Shaping a minibinder against a Bacillota nucleotidyltransferase domain-containing protein

Our target was a nucleotidyltransferase domain-containing protein from Bacillota, or possibly one domain of it. The site lay mostly along a helix, where leucines and alanines sat among acidic residues, and extended onto neighbouring strand and loop segments.

The target sequence: MGQITNKTGLALDSRLKKLPQNRLKKLQDYLSGQKDIVAVYLFGSFGTGYQHNYSDIDLGIVFSPQSLPDLNRELTLEADIALILGRDDIDLVNLNRAALALRYRAVSQGVIIYEGDGTAASDFLENTYRLYGDYQIDLNRYYREYRKALQEAYFNGGS

The starting minibinder, 69 residues long: NRRLRRLQVDILKALRQGDLEKAREIFRRLERAMERAARAGLFPSPEEEEEIRRAAQNLREQIAERARQ

Predicted complex (target, then binder):
């Protein structure tokens, strides 16, 4: 189960090999005509050895910060992609609006299937890792401080 | 709401495929589902309800435009 991605569009990830190549090519051509799309990630369990029989195809889309989509835009993209791929099990995720944990999972464990703006895609990736790293540090600090305060309240009844 | 989103996507797929009668049928189901969600208080916020209703109105307009052709 590789996660190696080639920026030139030649993916080595086994999940990409599970999609018919002619449909993947048509999808990439369609996406190249969408000026608001920075990158598209394939993530989740599709194409792994465990849940391919009933797994949705999770597609995470990074949109340009200058052209964030409304709901109608998201619905239109999802409908077009489903028709291009010939599937009814597409789950489109707007990564600009996703919860941080989901956003992080998509970029860290997913494979890029389209990249329309390499600079913006790199910026989004770096920002995601920075935010998630800060989140983990804050959570660890909270538990450490909570545990310390609880112990002081319990054992320091005279202090 | 995932169900509401699925209905809206299916309307768009039917329109893309030129199946106006299917699009109309699914739109009626969407209207009923939105009414049930509103009565049951299932929209997460008024802002999300408004966004969904605005998208549904856009779909109604697309269906009407196709019907005039």
């Amino acid at each position: 189960m590789g996660q190696i991605t080639n920026k030139t569009g030649l993916a080595l990830d086994s999940r990409l090999k599970k999609l018919p190549q002619n449909r993947l090519k048509k999808l990439q051509d369609y996406l190249s005509g969408q000026k608001d799309i920075v990158a598209v990630y394939l993530f989740g369990s599709f194409g792994t050895g465990y849940q391919h029989n009933y797994s949705d195809i999770d597609l995470g889309i990074v949109f340009s910060p200058q052209s964030l989509p409304d709901l109608n835009r998201e619905l239109t993209l999802e409908a077009d992609i489903a028709l291009i791929l010939g599937r009814d099990d597409i789950d489109l995720v707007n990564l600009n609006r996703a919860a941080l944990a989901l956003r992080y999972r998509a970029v860290s464990q997913g494979v890029i299937i389209y990249e329309g703006d390499g600079t913006a895609a790199s910026d989004f990736l770096e920002n995601t890792y920075r935010l998630y790293g800060d989140y983990q540090i804050d959570l660890n600090r909270y538990y450490r401080e909570y545990r310390k305060a609880l112990q002081e309240a319990y054992f320091n009844g005279g202090s | 709401n995932r169900r509401l989103r699925r209905l809206q996507v299916d309307i768009l797929k039917a329109l893309r495929q030129g199946d106006l009668e299917k699009a109309r049928e699914i739109f009626r189901r969407l209207e009923r589902a939105m009414e049930r969600a509103a009565r049951a208080g299932l929209f997460p916020s008024p802002e999300e309800e408004e966004e969904i209703r605005r998208a549904a109105q856009n779909l109604r307009e697309q269906i009407a435009e196709r019907a005039r052709q």

The binder's first helix laid Gln8, Val9 and Leu12 against target Leu75, while its arginines and a lysine reached the surrounding acids. Its third helix covered target Leu71 and Asn72. Every structure and outcome here came from computed models of the complex, and none was measured.

1. We began with Gln8Met + Val9Thr + Leu12Arg, and the modelled interface deteriorated sharply. All three original first-helix residues had rested on target Leu75, with Val9 also touching target Glu78 and Ala79. The variant could not be placed reliably, so there were no new contacts to read. Plausibly, a hydroxyl and a charge were costly to bury against this greasy patch.

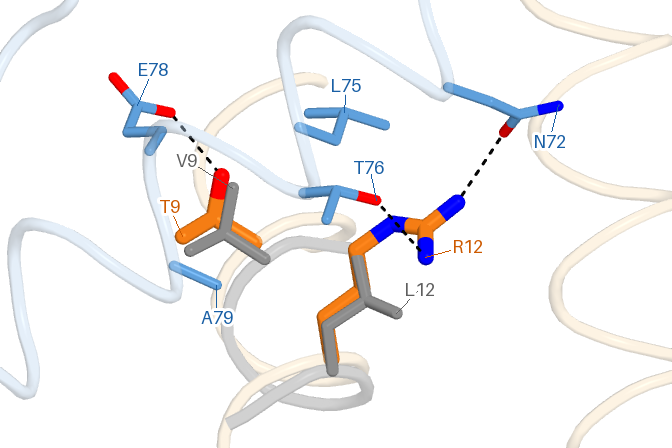
Val9Thr and Leu12Arg near target Leu75, Glu78 and Ala79, with old side chains in gray, new ones in orange and target residues in blue. Each close-up shows one of several predicted models, with close polar atoms joined by dashes; the text goes by what most predictions agree on, which may be fewer bonds.

2. Arg5His + Leu12Ile + Gln17Asp left the modelled interface about the same. Arg5 had formed salt bridges with target Glu74 and Glu78; histidine hydrogen-bonded to the latter and stayed on target Leu75. Ile12 also held that leucine and added target Ala79, while Asp17 nearly lost target Leu83. Extra packing may have offset the losses. We kept the starting design.

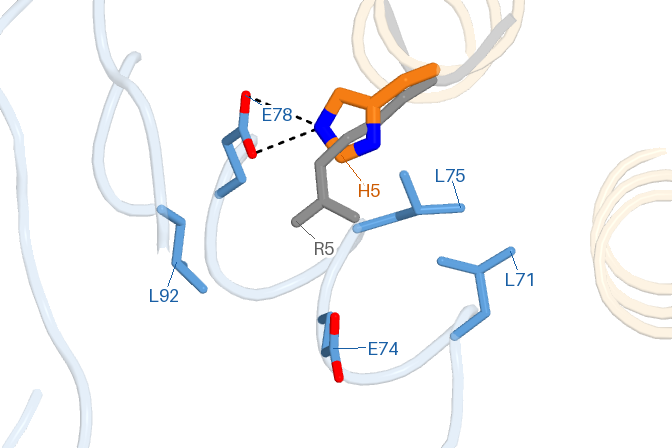
Arg5His beside target Glu74, Leu75 and Glu78.

3. With Arg2His + Glu50Ala + Leu59Ile, the modelled interface improved. Position 2 traded a salt bridge with target Asp56 for a faint touch on target Asp91, and the two third-helix positions had no lasting target contact before or after. These contacts did not explain the gain. All three changes were carried forward in the best design so far.

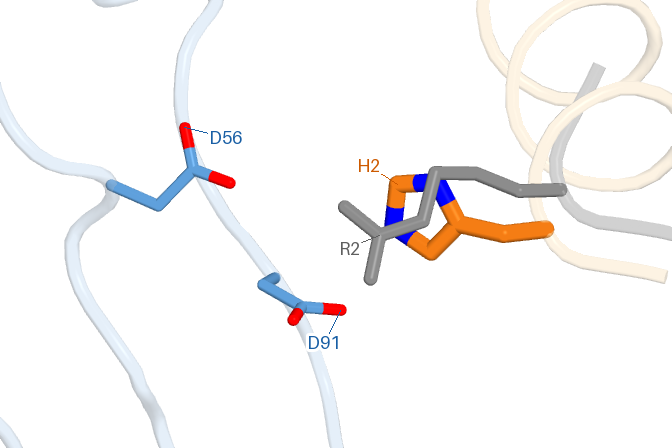
Arg2His with target Asp56 and Asp91.

4. Arg6Tyr + Glu51Asp + Ala55Val made binding far less likely, by the model. Arg6 had paired with target Glu78 and hydrogen-bonded to the backbone of target Ile90; tyrosine did neither. In the best design so far, Glu51 lay on target Leu71 and bridged to target Arg97, but the shorter aspartate only grazed the leucine. Val55 added contacts with target Asn72 and Leu75, apparently too little compensation.

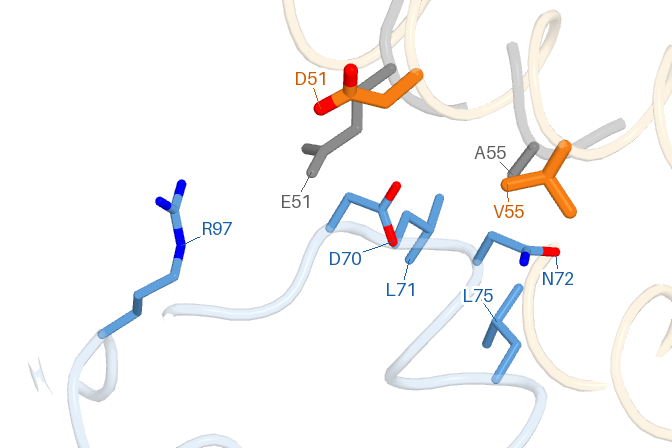
Ala55Val and Glu51Asp near target Leu71, Asn72, Leu75 and Arg97.

5. Next came Lys13Met + Ala38Ser + Ile63Val, and the modelled interface held level. Methionine covered target Ala79, Ala82 and Leu83 just as lysine had, suggesting that lysine's hydrocarbon stem was doing useful work. Binder positions 38 and 63 made no consistent contact with the target. These changes were not retained.

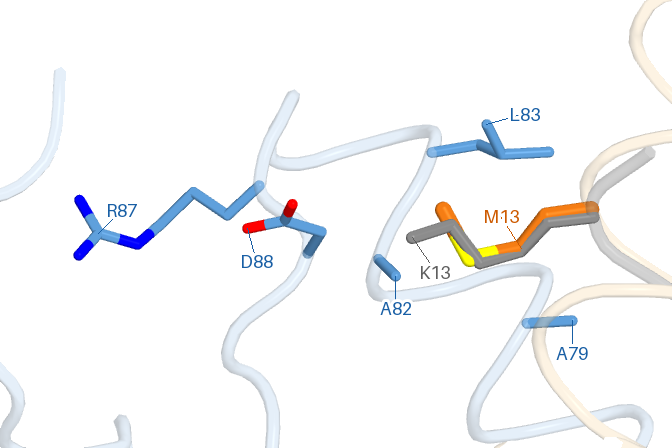
Lys13Met beside target Ala79, Ala82 and Leu83.

6. Arg6Lys + Arg24Gln + Arg36Glu made the design more likely to bind, by the model. Lysine preserved both the salt bridge to target Glu78 and the hydrogen bond to the target's Ile90 backbone. The other two changes sat on the second helix, without steady contacts, so the reason for the gain was unclear. This became the best design so far, with all three changes kept.

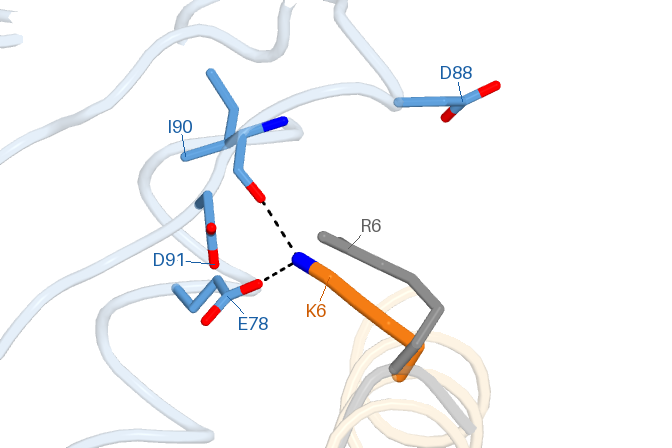
Arg6Lys with target Glu78, Asp88, Ile90 and Asp91.

7. After Lys6Ala + Gln17Asn + Glu51Tyr, the modelled interface deteriorated greatly. Alanine offered neither the reach nor the charge for lysine's two polar contacts, and Asn17 scarcely met target Leu83. Tyr51 lay against target Leu71 and hydrogen-bonded to its backbone, but gave up the salt bridge to target Arg97. Losing charge pairs on two binder helices was a likely cause.

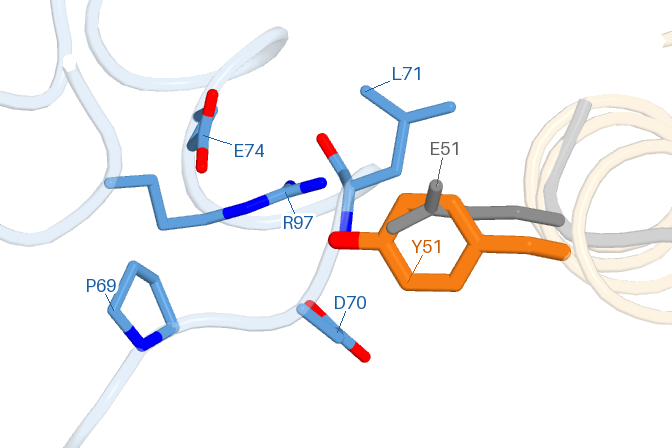
Glu51Tyr near target Leu71, Glu74 and Arg97.

8. Gln8Ile + Val9Met + Arg16Met left the design much less likely to bind, by the model. Gln8 and Val9 had sat against target Leu75, and Arg16 had paired with target Asp80. No dependable arrangement of the complex emerged. Crowding at position 9 or the missing charge at 16 might have been responsible; simply adding hydrophobic side chains was not enough.

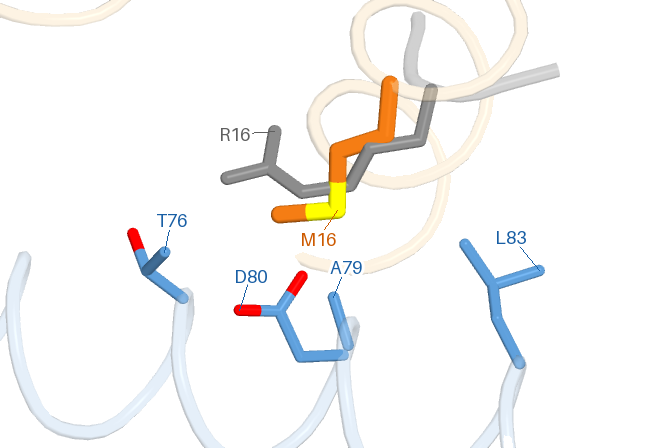
Arg16Met beside target Ala79, Asp80 and Leu83.

9. The trial of Arg16Gln + Gln17Ser + Glu51Tyr brought a large deterioration in the modelled interface. Gln16 still leaned on target Leu83 but lost target Asp80, and little Ser17 hardly reached that leucine. Tyr51 now hydrogen-bonded to target Arg97, where glutamate had made a salt bridge. Neutral polar groups seemed poor substitutes for complementary charges.

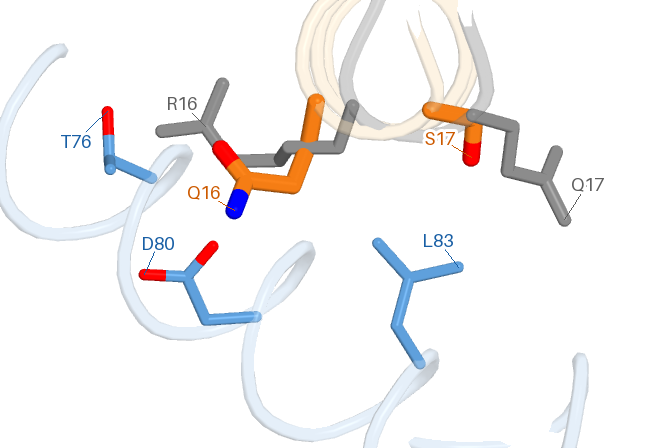
Arg16Gln and Gln17Ser with target Thr76, Asp80 and Leu83.

10. With Lys6Gln + Glu51His + Ala55Ser, binding became far less likely, by the model. Gln6 held neither Glu78 nor Ile90 on the target, and His51 lost target Arg97 while only brushing target Leu71. Ser55 stayed on that leucine, and binder Asn58 gained a hydrogen bond to target Asn72. As in trial 7, the two missing salt bridges probably outweighed a new hydrogen bond.

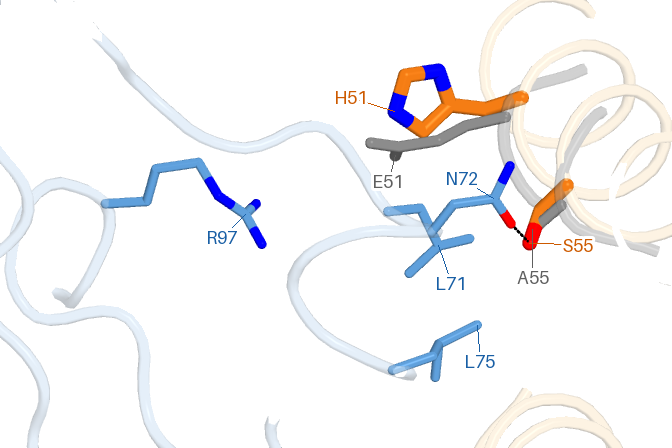
Ala55Ser and Glu51His near target Leu71, Asn72 and Arg97.

11. Arg16Asn + Gln17Ala + Asn58Phe caused the modelled interface to deteriorate severely. Asn16 reduced the salt bridge with target Asp80 to a hydrogen bond, Ala17 lost target Leu83, and Phe58 remained against target Asn72. Unchanged binder residues suffered too: Lys6 let go of the target's Ile90 backbone, and Lys13 of target Ala82 and Leu83. That pattern suggested the first helix had shifted.

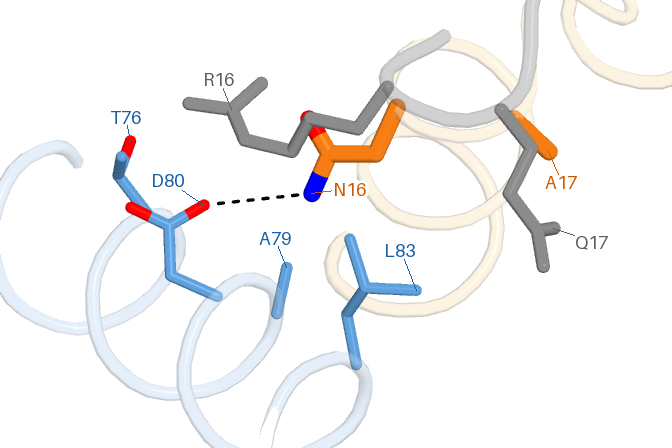
Arg16Asn and Gln17Ala beside target Ala79, Asp80 and Leu83.

12. Gln17Asp + Asn58Gln + Gln62Thr made the design less likely to bind, by the model. Gln58 added a hydrogen bond to target Asn72, Thr62 lost a marginal contact with it, and Asp17 largely withdrew from target Leu83. Gln17Asp had been tolerated among different changes in trial 2, so it could not simply take the blame.

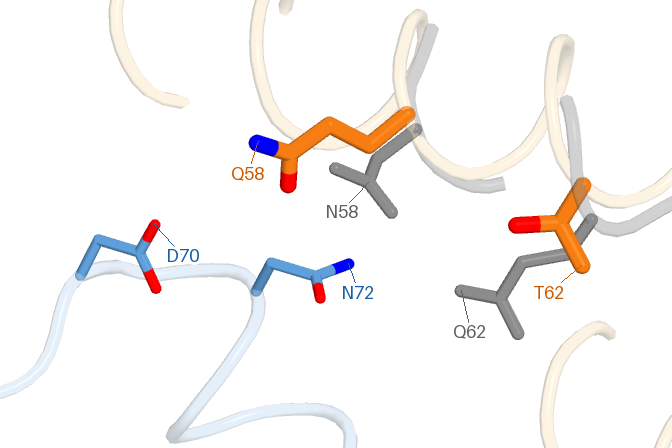
Asn58Gln and Gln62Thr with target Asp70 and Asn72.

13. Under Lys6Tyr + Lys13Arg + Arg16Thr, the modelled interface deteriorated steeply. Tyr6 found no stable partner. Arg13, although still positive, rested against target Asp88 without lysine's salt bridge and lost target Ala82. Thr16 kept only target Leu83. The first helix had thus surrendered charge pairs with target Glu78, Asp88 and Asp80, which plausibly accounted for the result.

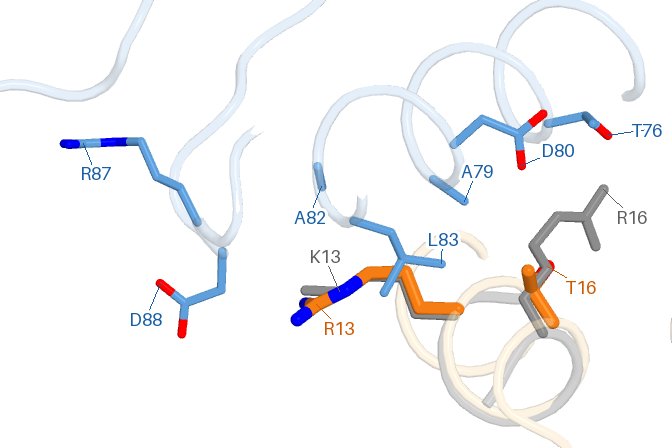
Lys13Arg and Arg16Thr near target Asp80, Ala82, Leu83 and Asp88.

14. Arg5Gln + Gln8Lys + Gln17Leu gave a design far less likely to bind, by the model. Gln5 replaced two salt bridges with a hydrogen bond to target Glu78. Lys8 and Leu17 maintained their predecessors' contacts, but both position 5 and unchanged Val9 came off target Leu75. Since His5 had been tolerated without those bridges while still touching the leucine, lost packing may have mattered more than lost charge.

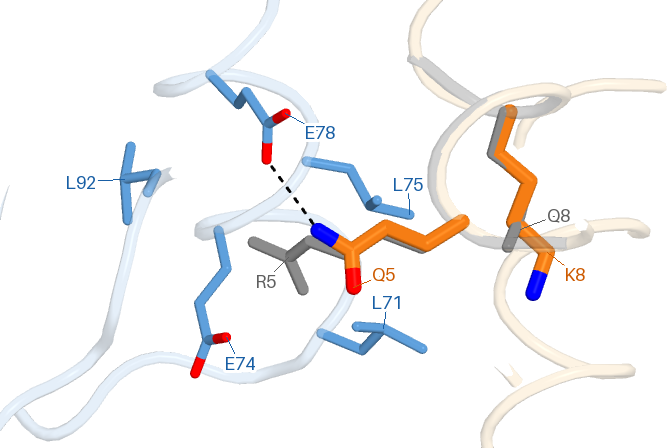
Arg5Gln and Gln8Lys beside target Glu74, Leu75 and Glu78.

15. Then came Leu12Phe + Lys13Leu + Arg16Ser, and the modelled interface deteriorated heavily. Phe12 kept target Leu75 and added target Thr76, but Leu13 lost target Ala79, Ala82 and Asp88, and Ser16 only skimmed target Asp80 and Leu83. Binder Asn58 exchanged packing for a hydrogen bond with target Asn72. The shorter side chains at 13 and 16 apparently could not span the hydrophobic surface and reach the acids.

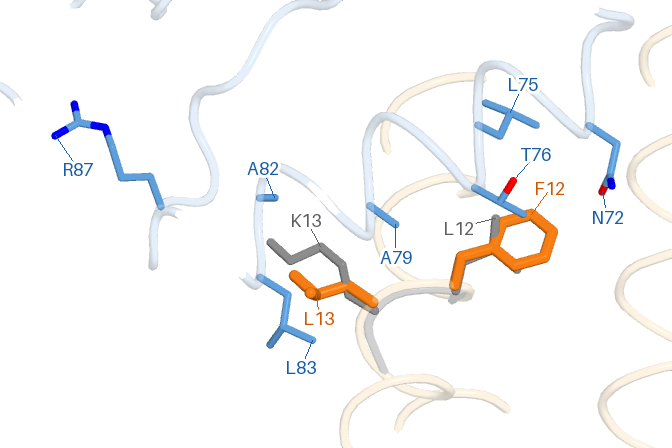
Lys13Leu and Leu12Phe with target Leu75, Thr76, Ala79, Ala82 and Leu83.

16. His2Arg + Ala40Gly + Ala50Glu left the design about as likely to bind, by the model. The restored Arg2 formed a salt bridge, this time with target Asp91, while positions 40 and 50 had no regular target partner. Undoing two changes from trial 3 without evident cost hinted that Leu59Ile had mattered, though no variant isolated it. The best design so far stood.

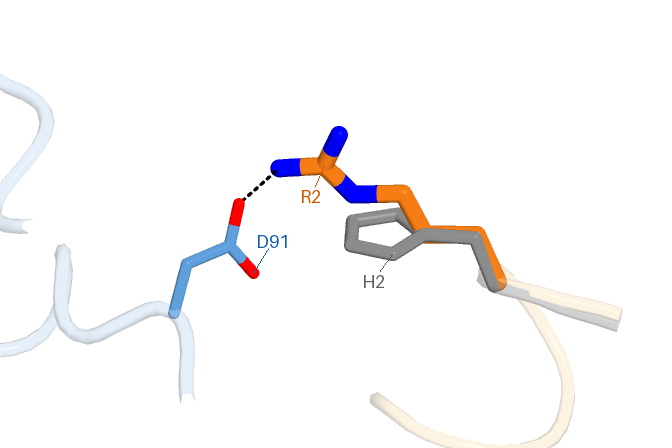
His2Arg beside target Asp91.

17. With Arg5Lys + Arg16Gln + Gln62Met, the modelled interface deteriorated. Lys5 touched target Leu71 and Leu75 but lost both salt bridges and brought its positive charge near target Arg97, a likely source of repulsion. Gln16 held target Asp80 by a hydrogen bond instead of a charge pair, and Met62 lost the glancing contact with target Asn72. Keeping a charge did not guarantee keeping its partners.

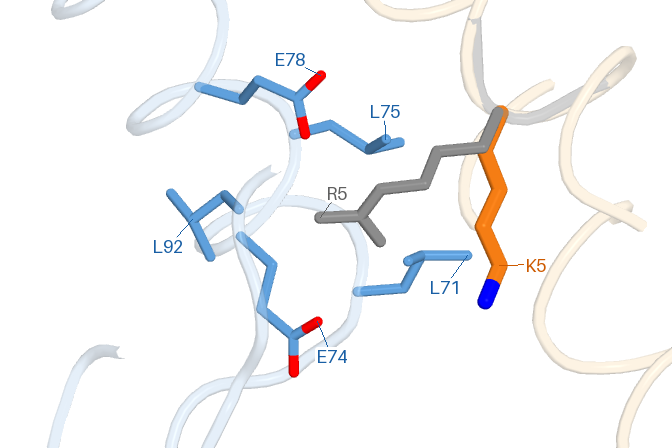
Arg5Lys near target Leu71, Glu74, Leu75 and Glu78.

18. Glu25Arg + Met34Ile + Glu48Asp left the modelled interface essentially unchanged. Positions 25 and 34 on the second helix and 48 on the third made no persistent target contact in either form, which probably explained why even a charge reversal was tolerated. The changes were not adopted.

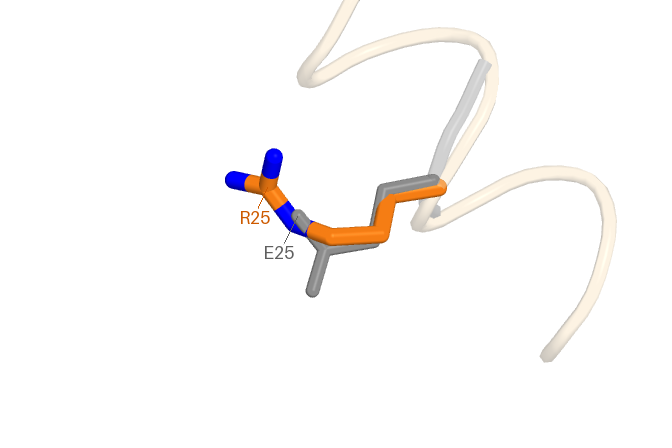
Glu25Arg, with no target residue close enough to be drawn.

The best design overall came from trial 6 and carried Arg2His + Arg6Lys + Arg24Gln + Arg36Glu + Glu50Ala + Leu59Ile. By the model, it was more likely to bind than the start, and its interface was predicted with confidence.

The final sequence: NHRLRKLQVDILKALRQGDLEKAQEIFRRLERAMEEAARAGLFPSPEEEAEIRRAAQNIREQIAERARQ

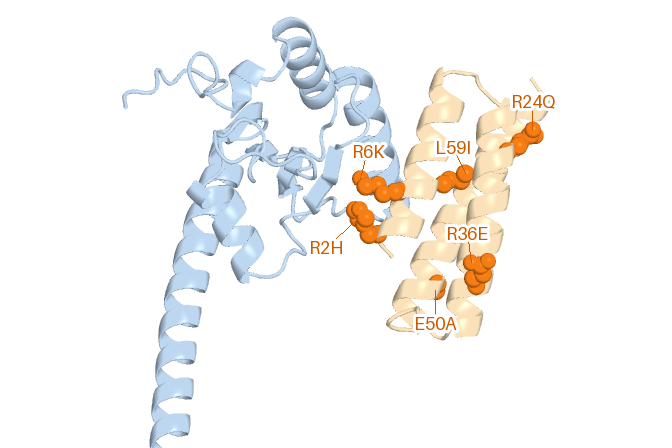
The whole final complex, with the target in pale blue, the binder in pale orange and side chains that differ from the start as orange spheres.

So what did this target want? The predictions favored a helix covering target Leu75, Ala79 and Leu83, with long positive side chains reaching the adjacent acids. At the binder's centre, they favored Gln8, a compact Val9 and an aliphatic residue at 12, with Gln17 at the edge. Around these, Arg5 met target Glu74 and Glu78, lysine or arginine at 6 joined target Glu78 and the Ile90 backbone, and Arg16 paired with target Asp80. Position 13 suited a long, unbranched chain, lysine or methionine. On the third helix, they favored Glu51 reaching target Arg97, with Ala55 and Asn58 covering target Leu71 and Asn72.

Because changes came in groups, each preference remained an inference. Taken together, the predictions favored avoiding added charge or bulk around target Leu75, shorter or neutral residues at binder positions 6, 16 and 51, and any extra packing bought at the price of their salt bridges.